# Reading the interface of a minibinder for toxin CdiA

The target is toxin CdiA from Kosakonia, possibly a single domain of it.

Target sequence: MRELNTQEIAAVSGASLASIGSFLGFQAGNLADFITSKIGLSTNFGSYTSQIGTGIGQLFSLNFTDAKANITNGYNGLVSAIITAVGSFFKE

Starting binder sequence: HNPEEEEKKRKKKRIQLKNLKGFKLGLKLGKIIAKAKGSDDDKELIKLIKKIEKFMNIVEKIANKLD

Co-folded model of the target and the binder:
Amino acid sequence: MRELNTQEIAAVSGASLASIGSFLGFQAGNLADFITSKIGLSTNFGSYTSQIGTGIGQLFSLNFTDAKANITNGYNGLVSAIITAVGSFFKE
Amino acid sequence: HNPEEEEKKRKKKRIQLKNLKGFKLGLKLGKIIAKAKGSDDDKELIKLIKKIEKFMNIVEKIANKLD
């Protein structure tokens, strides 16, 4: 029986998990964008939750450096988007 | 007066809500993995994931009320 090398397994598994996380995060954030569109706001929560999802997938692959970066950056973007949306709502 | 468009929007919402529930599960499991590999440096990551979970719970609650 031939063993797969560690690089082959990590590359395939890591890319797939990050992509699954990105997709699920994108869908979750787009639902938030749908909700804000009901009150006349154009938001892009989906892009930031997609980045968070990429980071969650990297966490499953035990890539903590990239996971921490993506989750932190995605969260900071999400917070900025929430603040902007709230500001736009109360401007009127 | 466009029942095909209304059903398409309803179906898309249901799919996104399912995917949101999947995303929430991913966040929960991600916290468990971060705790299990457990260094003090990862406490901030766990806090961020908890805040993201709170946001997603609010989104889910509102989405369920938009029937």

All structures and effects described here are computed predictions, assessed at the binding interface rather than measured.

## The two binder helices and their edges

Q: In which direction do F to I at binder position 55 and I to S at position 62 push predicted binding?

A: Nowhere; it stays about level. On the binder's second helix, F55 rests against target F45, L78 and I82, whereas the smaller I55 keeps only L78. S62 still meets target I35, and binder L66 picks up target F34, which may offset the loss. The starting design remains the current lead.

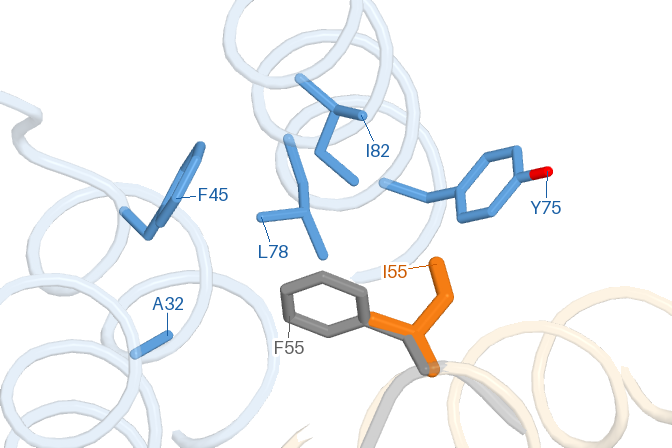
F to I at binder position 55, with the old side chain gray, the new one orange, and target A32, F45, Y75, L78 and I82 blue. In every panel, a dashed line is a polar contact in that particular model; the text goes by what most predictions agree on, which may be fewer bonds.

Q: True or false: A to L at position 34 would cost the binder some of its predicted binding.

A: False; it is predicted to gain binding. A34, on the first helix, has no steady target contact, while leucine reaches target L59 and F64. The longer nonpolar side chain probably covers hydrophobic surface that alanine leaves open. This mutant becomes the current lead.

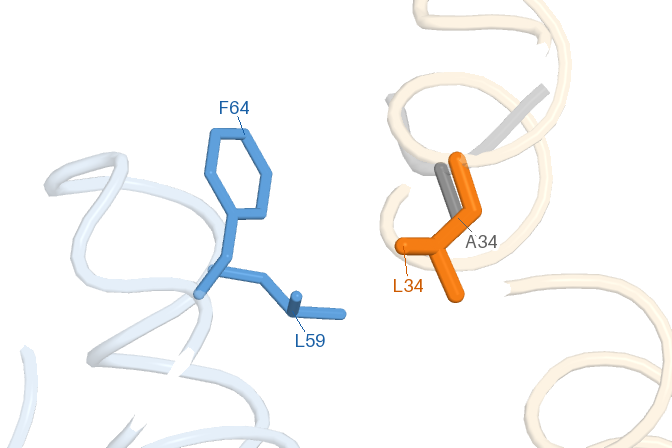
A to L at binder position 34, with target L59 and F64.

Q: How do K to E at position 9 and G to L at position 22 alter the way the binder recognises the target?

A: Predicted recognition improves. On the first helix, G22 only grazes target L24, whereas L22 supplies a hydrophobic side chain that settles against it. E9 brushes target F34, where K9 had no steady partner. The leucine pairing is a plausible cause, but neither change is tested alone. Both are carried forward.

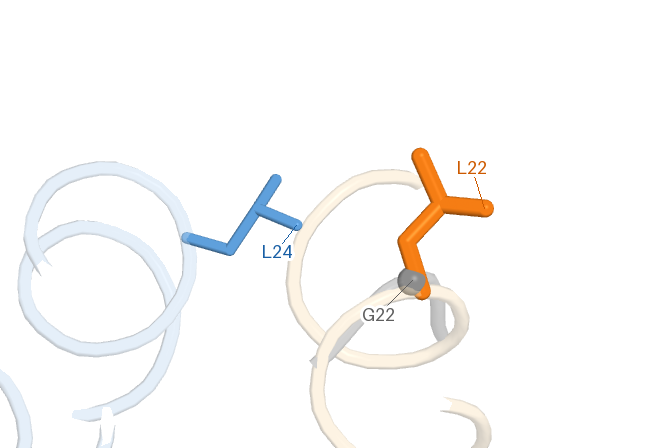
G to L at binder position 22, with target L24.

## Around target L31 and Y75

Q: In which direction do N to V at position 19 and V to M at position 59 push modelled binding?

A: Downward. V19 keeps the contacts of N19 with target L24 and Q27, though without a polar amide. V59 sits against target L31 and A32, while the longer M59 meets A32 and I35. Elsewhere, binder K13 loses target F34, binder L34 loses target F64, and binder Q16 loses its hydrogen bond to target N30. The helices may be sitting differently, and neither change is kept.

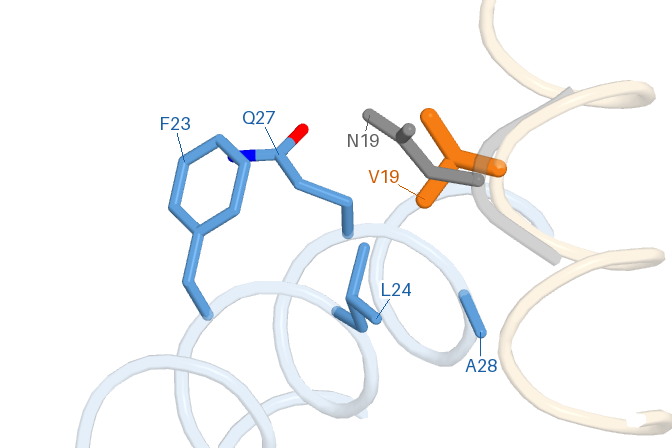
N to V at binder position 19, with target F23, L24, Q27 and A28.

Q: True or false: L to Q at position 45 would weaken predicted binding.

A: False; predicted binding is retained. Like leucine, Q45 on the second helix lies against target K68 and I71, and its amide adds a hydrogen bond to target T72. Binder L34 loses target F64. The site appears to accept a polar group without net benefit, so the current lead stands.

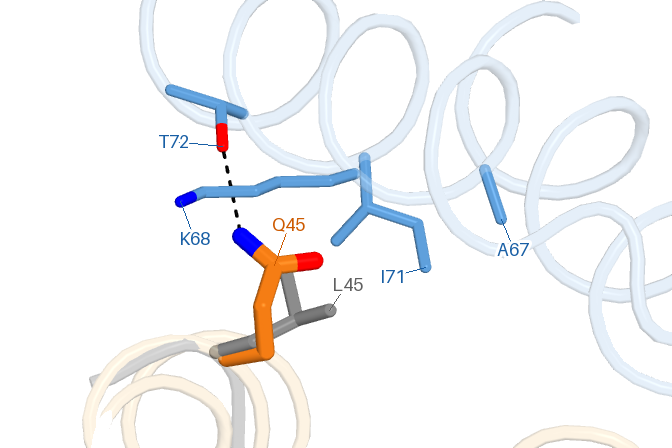
L to Q at binder position 45, with target K68, I71 and T72.

Q: How do Q to M at position 16 and L to G at position 48 alter recognition of the target?

A: Computed recognition is essentially unchanged. Q16 touches target Q27 and L31 and hydrogen-bonds to N30; methionine gives up that bond and lies along target N30, L31 and F34. Glycine reduces the contact of binder L48 with target T72 and Y75 to a faint touch on Y75, and binder L34 loses target F64. Gains and losses may cancel. Neither change is kept.

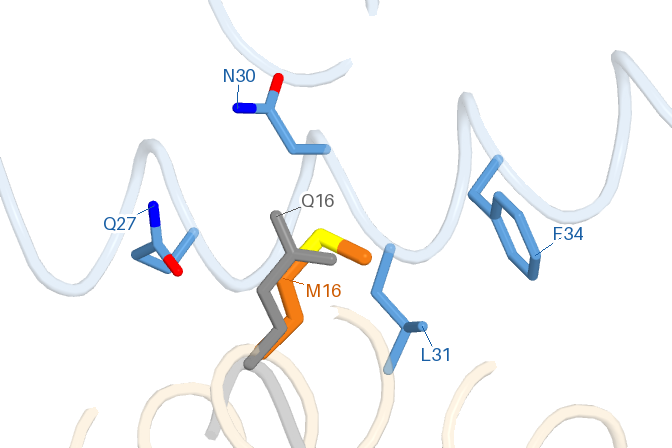
Q to M at binder position 16, with target Q27, N30, L31 and F34.

Q: In which direction do L to I at position 20 and V to F at position 59 push predicted binding?

A: Steeply downward. I20 keeps target A28 and adds L31. F59 leaves target L31, keeps A32 and extends to I35 and T36. Binder K13 again loses target F34, and binder Q16 its bond to target N30. Both mutants that enlarge position 59 fare worse, suggesting limited room beside target A32, although each carries a second change. The current lead stays.

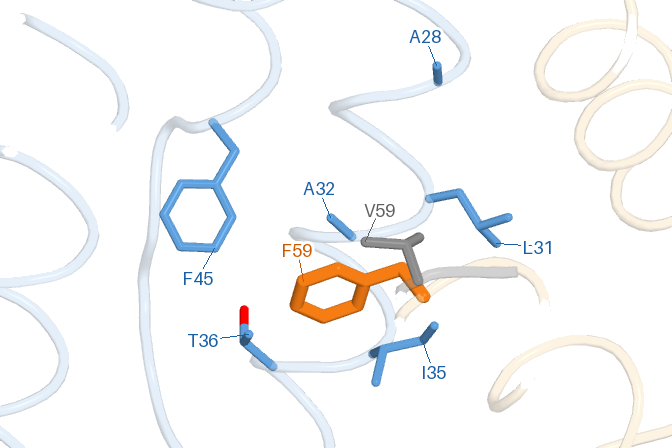
V to F at binder position 59, with target L31, A32, I35 and T36.

Q: True or false: K to I at position 13 and L to F at position 22 would cost some modelled binding.

A: False; modelled binding holds. I13 meets target F34 as lysine did, and F22 takes over the contact with target L24. With the same partners, the aromatic ring seems to offer little beyond leucine. The mutant is not carried forward.

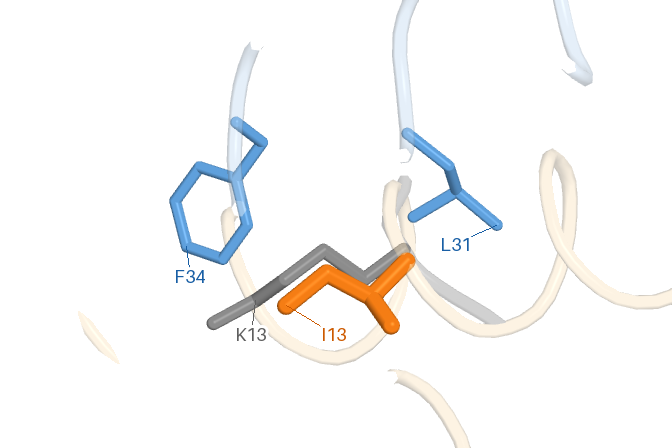
K to I at binder position 13, with target L31 and F34.

Q: How does L to M at position 48 alter the way the binder recognises the target?

A: Predicted recognition stays about the same. Methionine covers target T72 and Y75 as leucine does, consistent with their similar size and nonpolar character. Binder L34 loses target F64 at no evident cost. The current lead is unchanged.

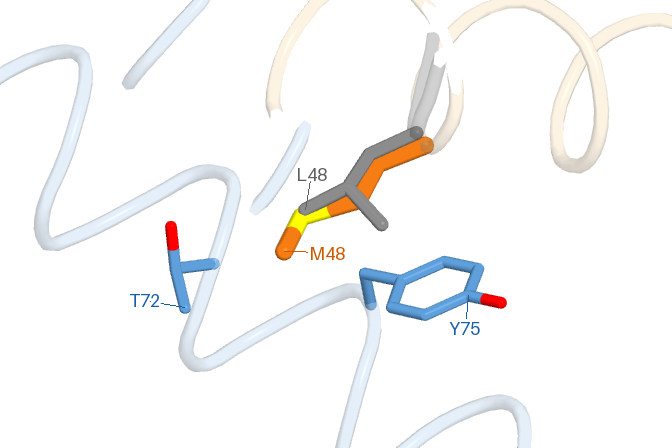
L to M at binder position 48, with target T72 and Y75.

Q: In which direction do L to V at position 20 and M to V at position 56 push computed binding?

A: Neither way to any real degree. V20 keeps target A28 and adds Q27, while V56 sits against target A28, where M56 only skimmed A28 and T49. Binder Q16 gains a hydrogen bond to the backbone of target Q27, but binder L17 loses target L31 and binder F55 loses target F45. This looks like an even trade, and it is not kept.

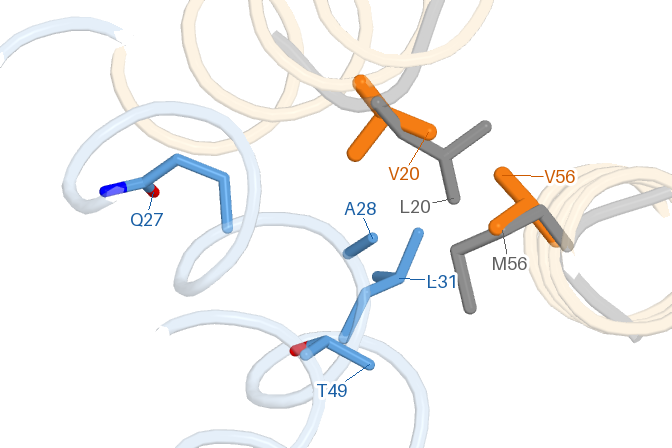
L to V at binder position 20 and M to V at position 56, with target Q27, A28, L31 and T49.

Q: True or false: I to Y at position 49 would cost the binder some of its predicted binding.

A: True, and the predicted loss is large. Tyrosine still touches target I71, as isoleucine did, while binder F23 gains target I56 and binder L34 loses target F64. These contacts do not explain so large a drop. Perhaps the bulky ring and its hydroxyl fit poorly in a nonpolar space. The current lead keeps I49.

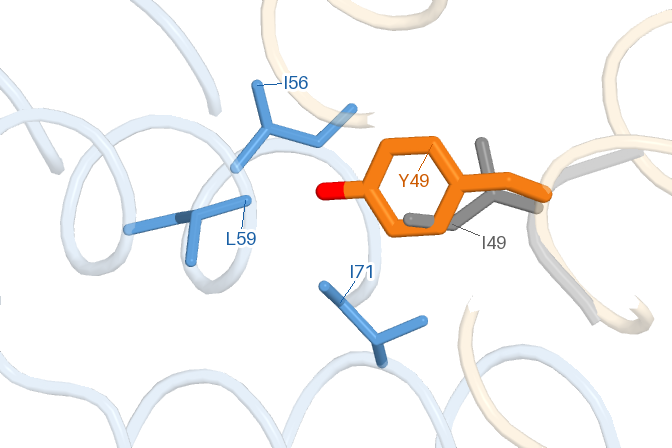
I to Y at binder position 49, with target I56, L59 and I71.

Q: How do K to M at position 13 and L to I at position 48 alter recognition of the target?

A: Modelled recognition improves. K13 meets only target F34, whereas the uncharged, flexible M13 spans target L31 and F34. I48 holds target Y75 but lets go of T72. Better hydrophobic coverage by methionine is a reasonable inference, though its effect is not isolated. Both changes enter the current lead.

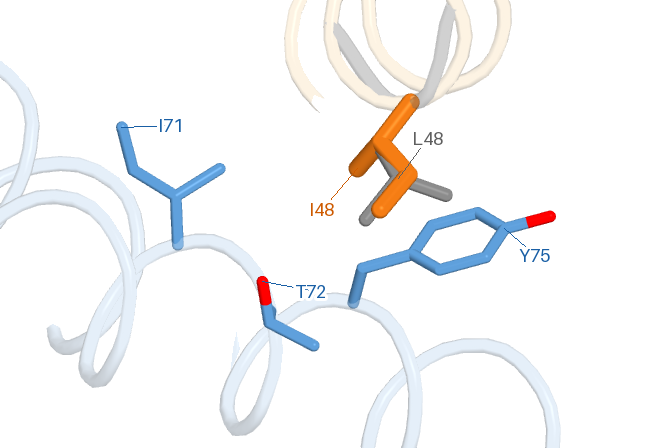
L to I at binder position 48, with target I71, T72 and Y75.

## The target F60 patch and the interface rim

Q: In which direction do L to Q at position 29 and D to A at position 42 push predicted binding?

A: Nowhere; it roughly stays put. Glutamine preserves the leucine's contact with target F60, and position 42 has no steady partner in either form. Binder D41 gains target K68, and binder I49 switches from target I71 to I56. Position 29 apparently tolerates a polar tip. The current lead stands.

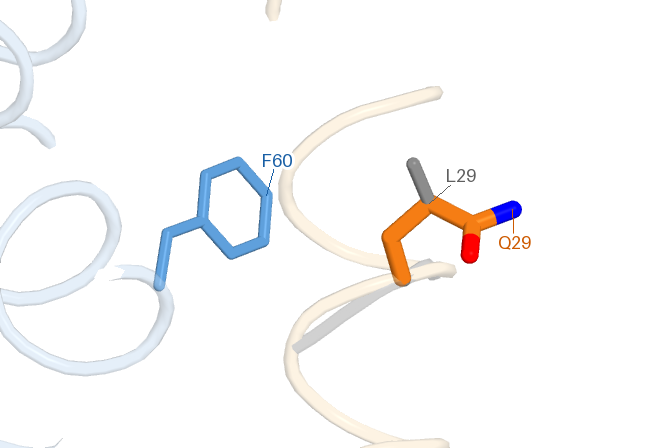
L to Q at binder position 29, with target F60.

Q: True or false: K to M at position 12 and K to I at position 51 would reduce computed binding.

A: False; computed binding is retained. M12 loses the lysine's glancing contact with target N30. I51 leans on target Y75 just as K51 does, suggesting that the carbon chain matters more here than the charge. Binder Q16 loses its bond to target N30, and binder F55 loses target A32. Neither change is kept.

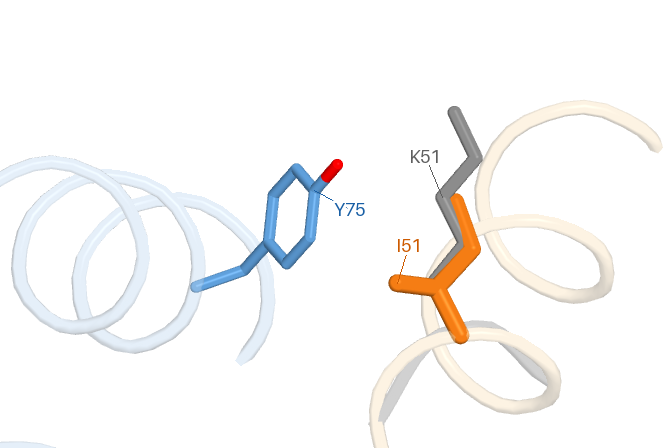
K to I at binder position 51, with target Y75.

Q: How do Q to L at position 16 and L to T at position 45 alter the way the binder recognises the target?

A: Predicted recognition is much the same. L16 touches target Q27, N30 and L31 without the glutamine's hydrogen bond, which again appears dispensable. The shorter T45 keeps target I71 but loses K68. Binder L20 gains target L31 and binder I48 gains target T72, possibly compensating. The current lead stays.

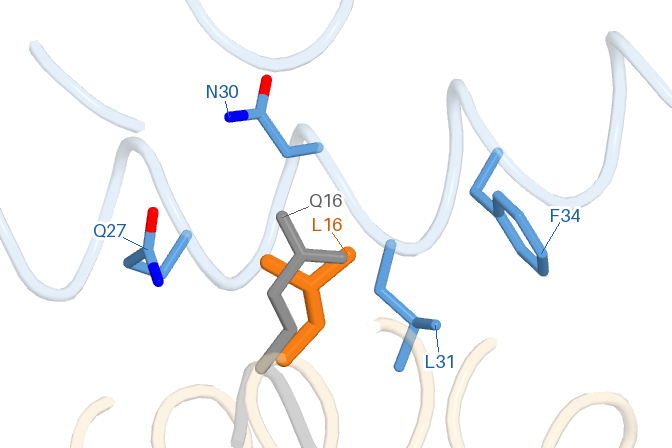
Q to L at binder position 16, with target Q27, N30, L31 and F34.

Q: In which direction do E to M at position 9 and L to I at position 27 push modelled binding?

A: It holds about steady. E9 lightly brushes target F34 and K38, while M9 makes fuller contact with F34. I27 keeps the leucine's partner, target I56, and binder F55 loses target A32. Extra nonpolar contact at this end of the first helix seems to add little, and the mutant is set aside.

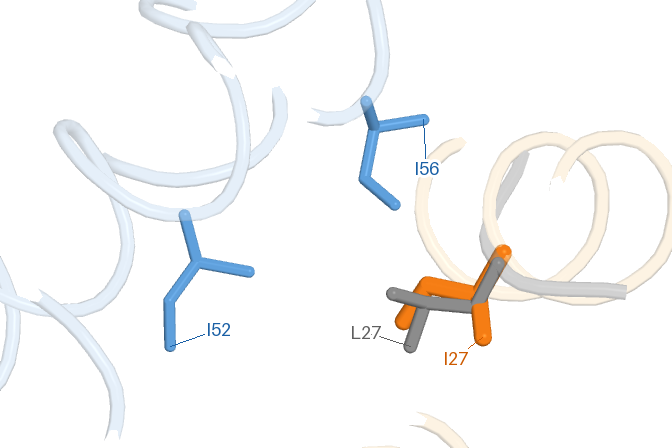
L to I at binder position 27, with target I52 and I56.

Q: True or false: N to R at position 19 and I to M at position 33 would cost some predicted binding.

A: False; predicted binding is about equal. R19 keeps target L24 and Q27, adds target F23 and hydrogen-bonds to Q27, as binder Q16 now does too. M33 extends from target F60 and F64 to L59 and L62 as well. The contacts do not explain why this wider reach brings no gain. Neither change is carried forward.

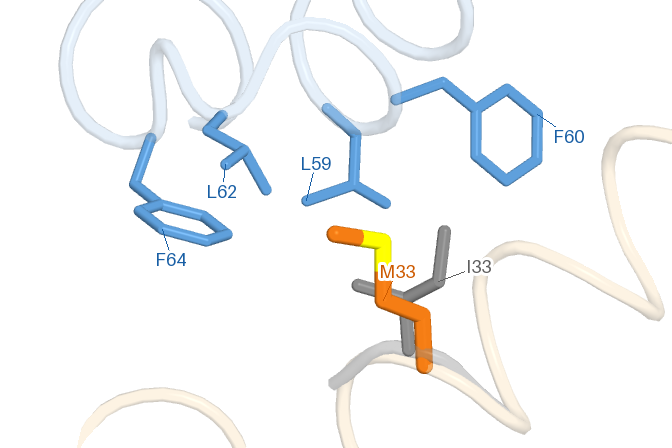
I to M at binder position 33, with target L59, F60, L62 and F64.

Q: How do G to I at position 30 and F to M at position 55 alter recognition of the target?

A: Computed recognition hardly moves. G30 only grazes target L59 and F60, whereas isoleucine presses against both and I56. M55 keeps target L78 and I82 but trades A32 and F45 for Y75. Binder F23, I33 and I48 gain target I56, L59 and T72 respectively, while binder I33 loses target F64 and binder I49 loses target I71. Packing seems merely redistributed, so the current lead stands.

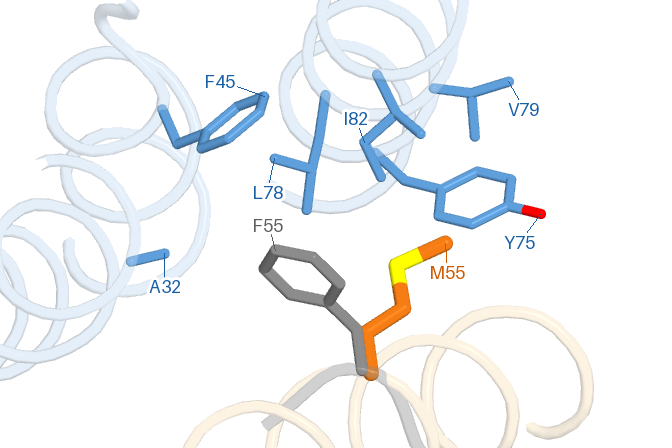
F to M at binder position 55, with target A32, F45, Y75, L78 and I82.

## The whole interface

The best design overall combines K to E at position 9, K to M at position 13, G to L at position 22, A to L at position 34 and L to I at position 48. It is predicted to bind far better than the start, with a confidently modelled interface.

Final binder sequence: HNPEEEEKERKKMRIQLKNLKLFKLGLKLGKIILKAKGSDDDKELIKIIKKIEKFMNIVEKIANKLD

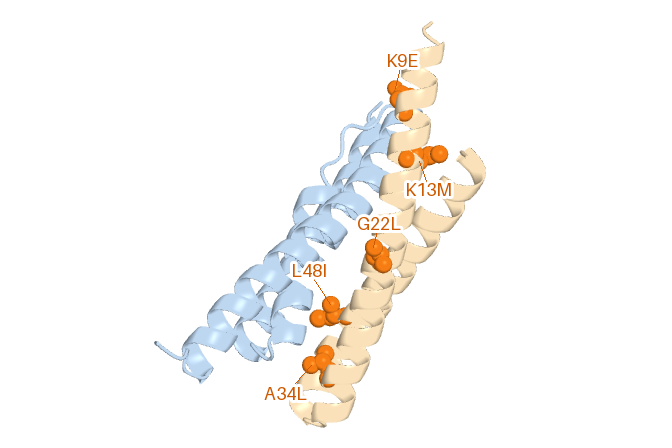
The final complex, with the target pale blue, the binder pale orange and side chains that differ from the start as orange spheres.

The predictions favor a broad hydrophobic face across both binder helices. Binder F23 lies against target L24, G25, A28, I52 and G53, and binder I52 against target I52 and Y75, though neither is varied. Binder L27, I33 and F55 extend this face and accept other nonpolar residues in the pairs tested.

Along the first helix, the predictions favor leucine at position 34, reaching target L59. They also favor leucine or phenylalanine at 22 against target L24, and methionine at 13 across target L31 and F34, although this evidence comes from paired changes. Binder positions 16, 29, 45, 48 and 51 accept varied side chains, and added hydrogen bonds bring no clear predicted gain.

On the second helix, the predictions favor compact, branched side chains: isoleucine at 49 beside target I71, and valine at 59 beside target L31 and A32. They argue against tyrosine at 49 and, less directly, against methionine or phenylalanine at 59.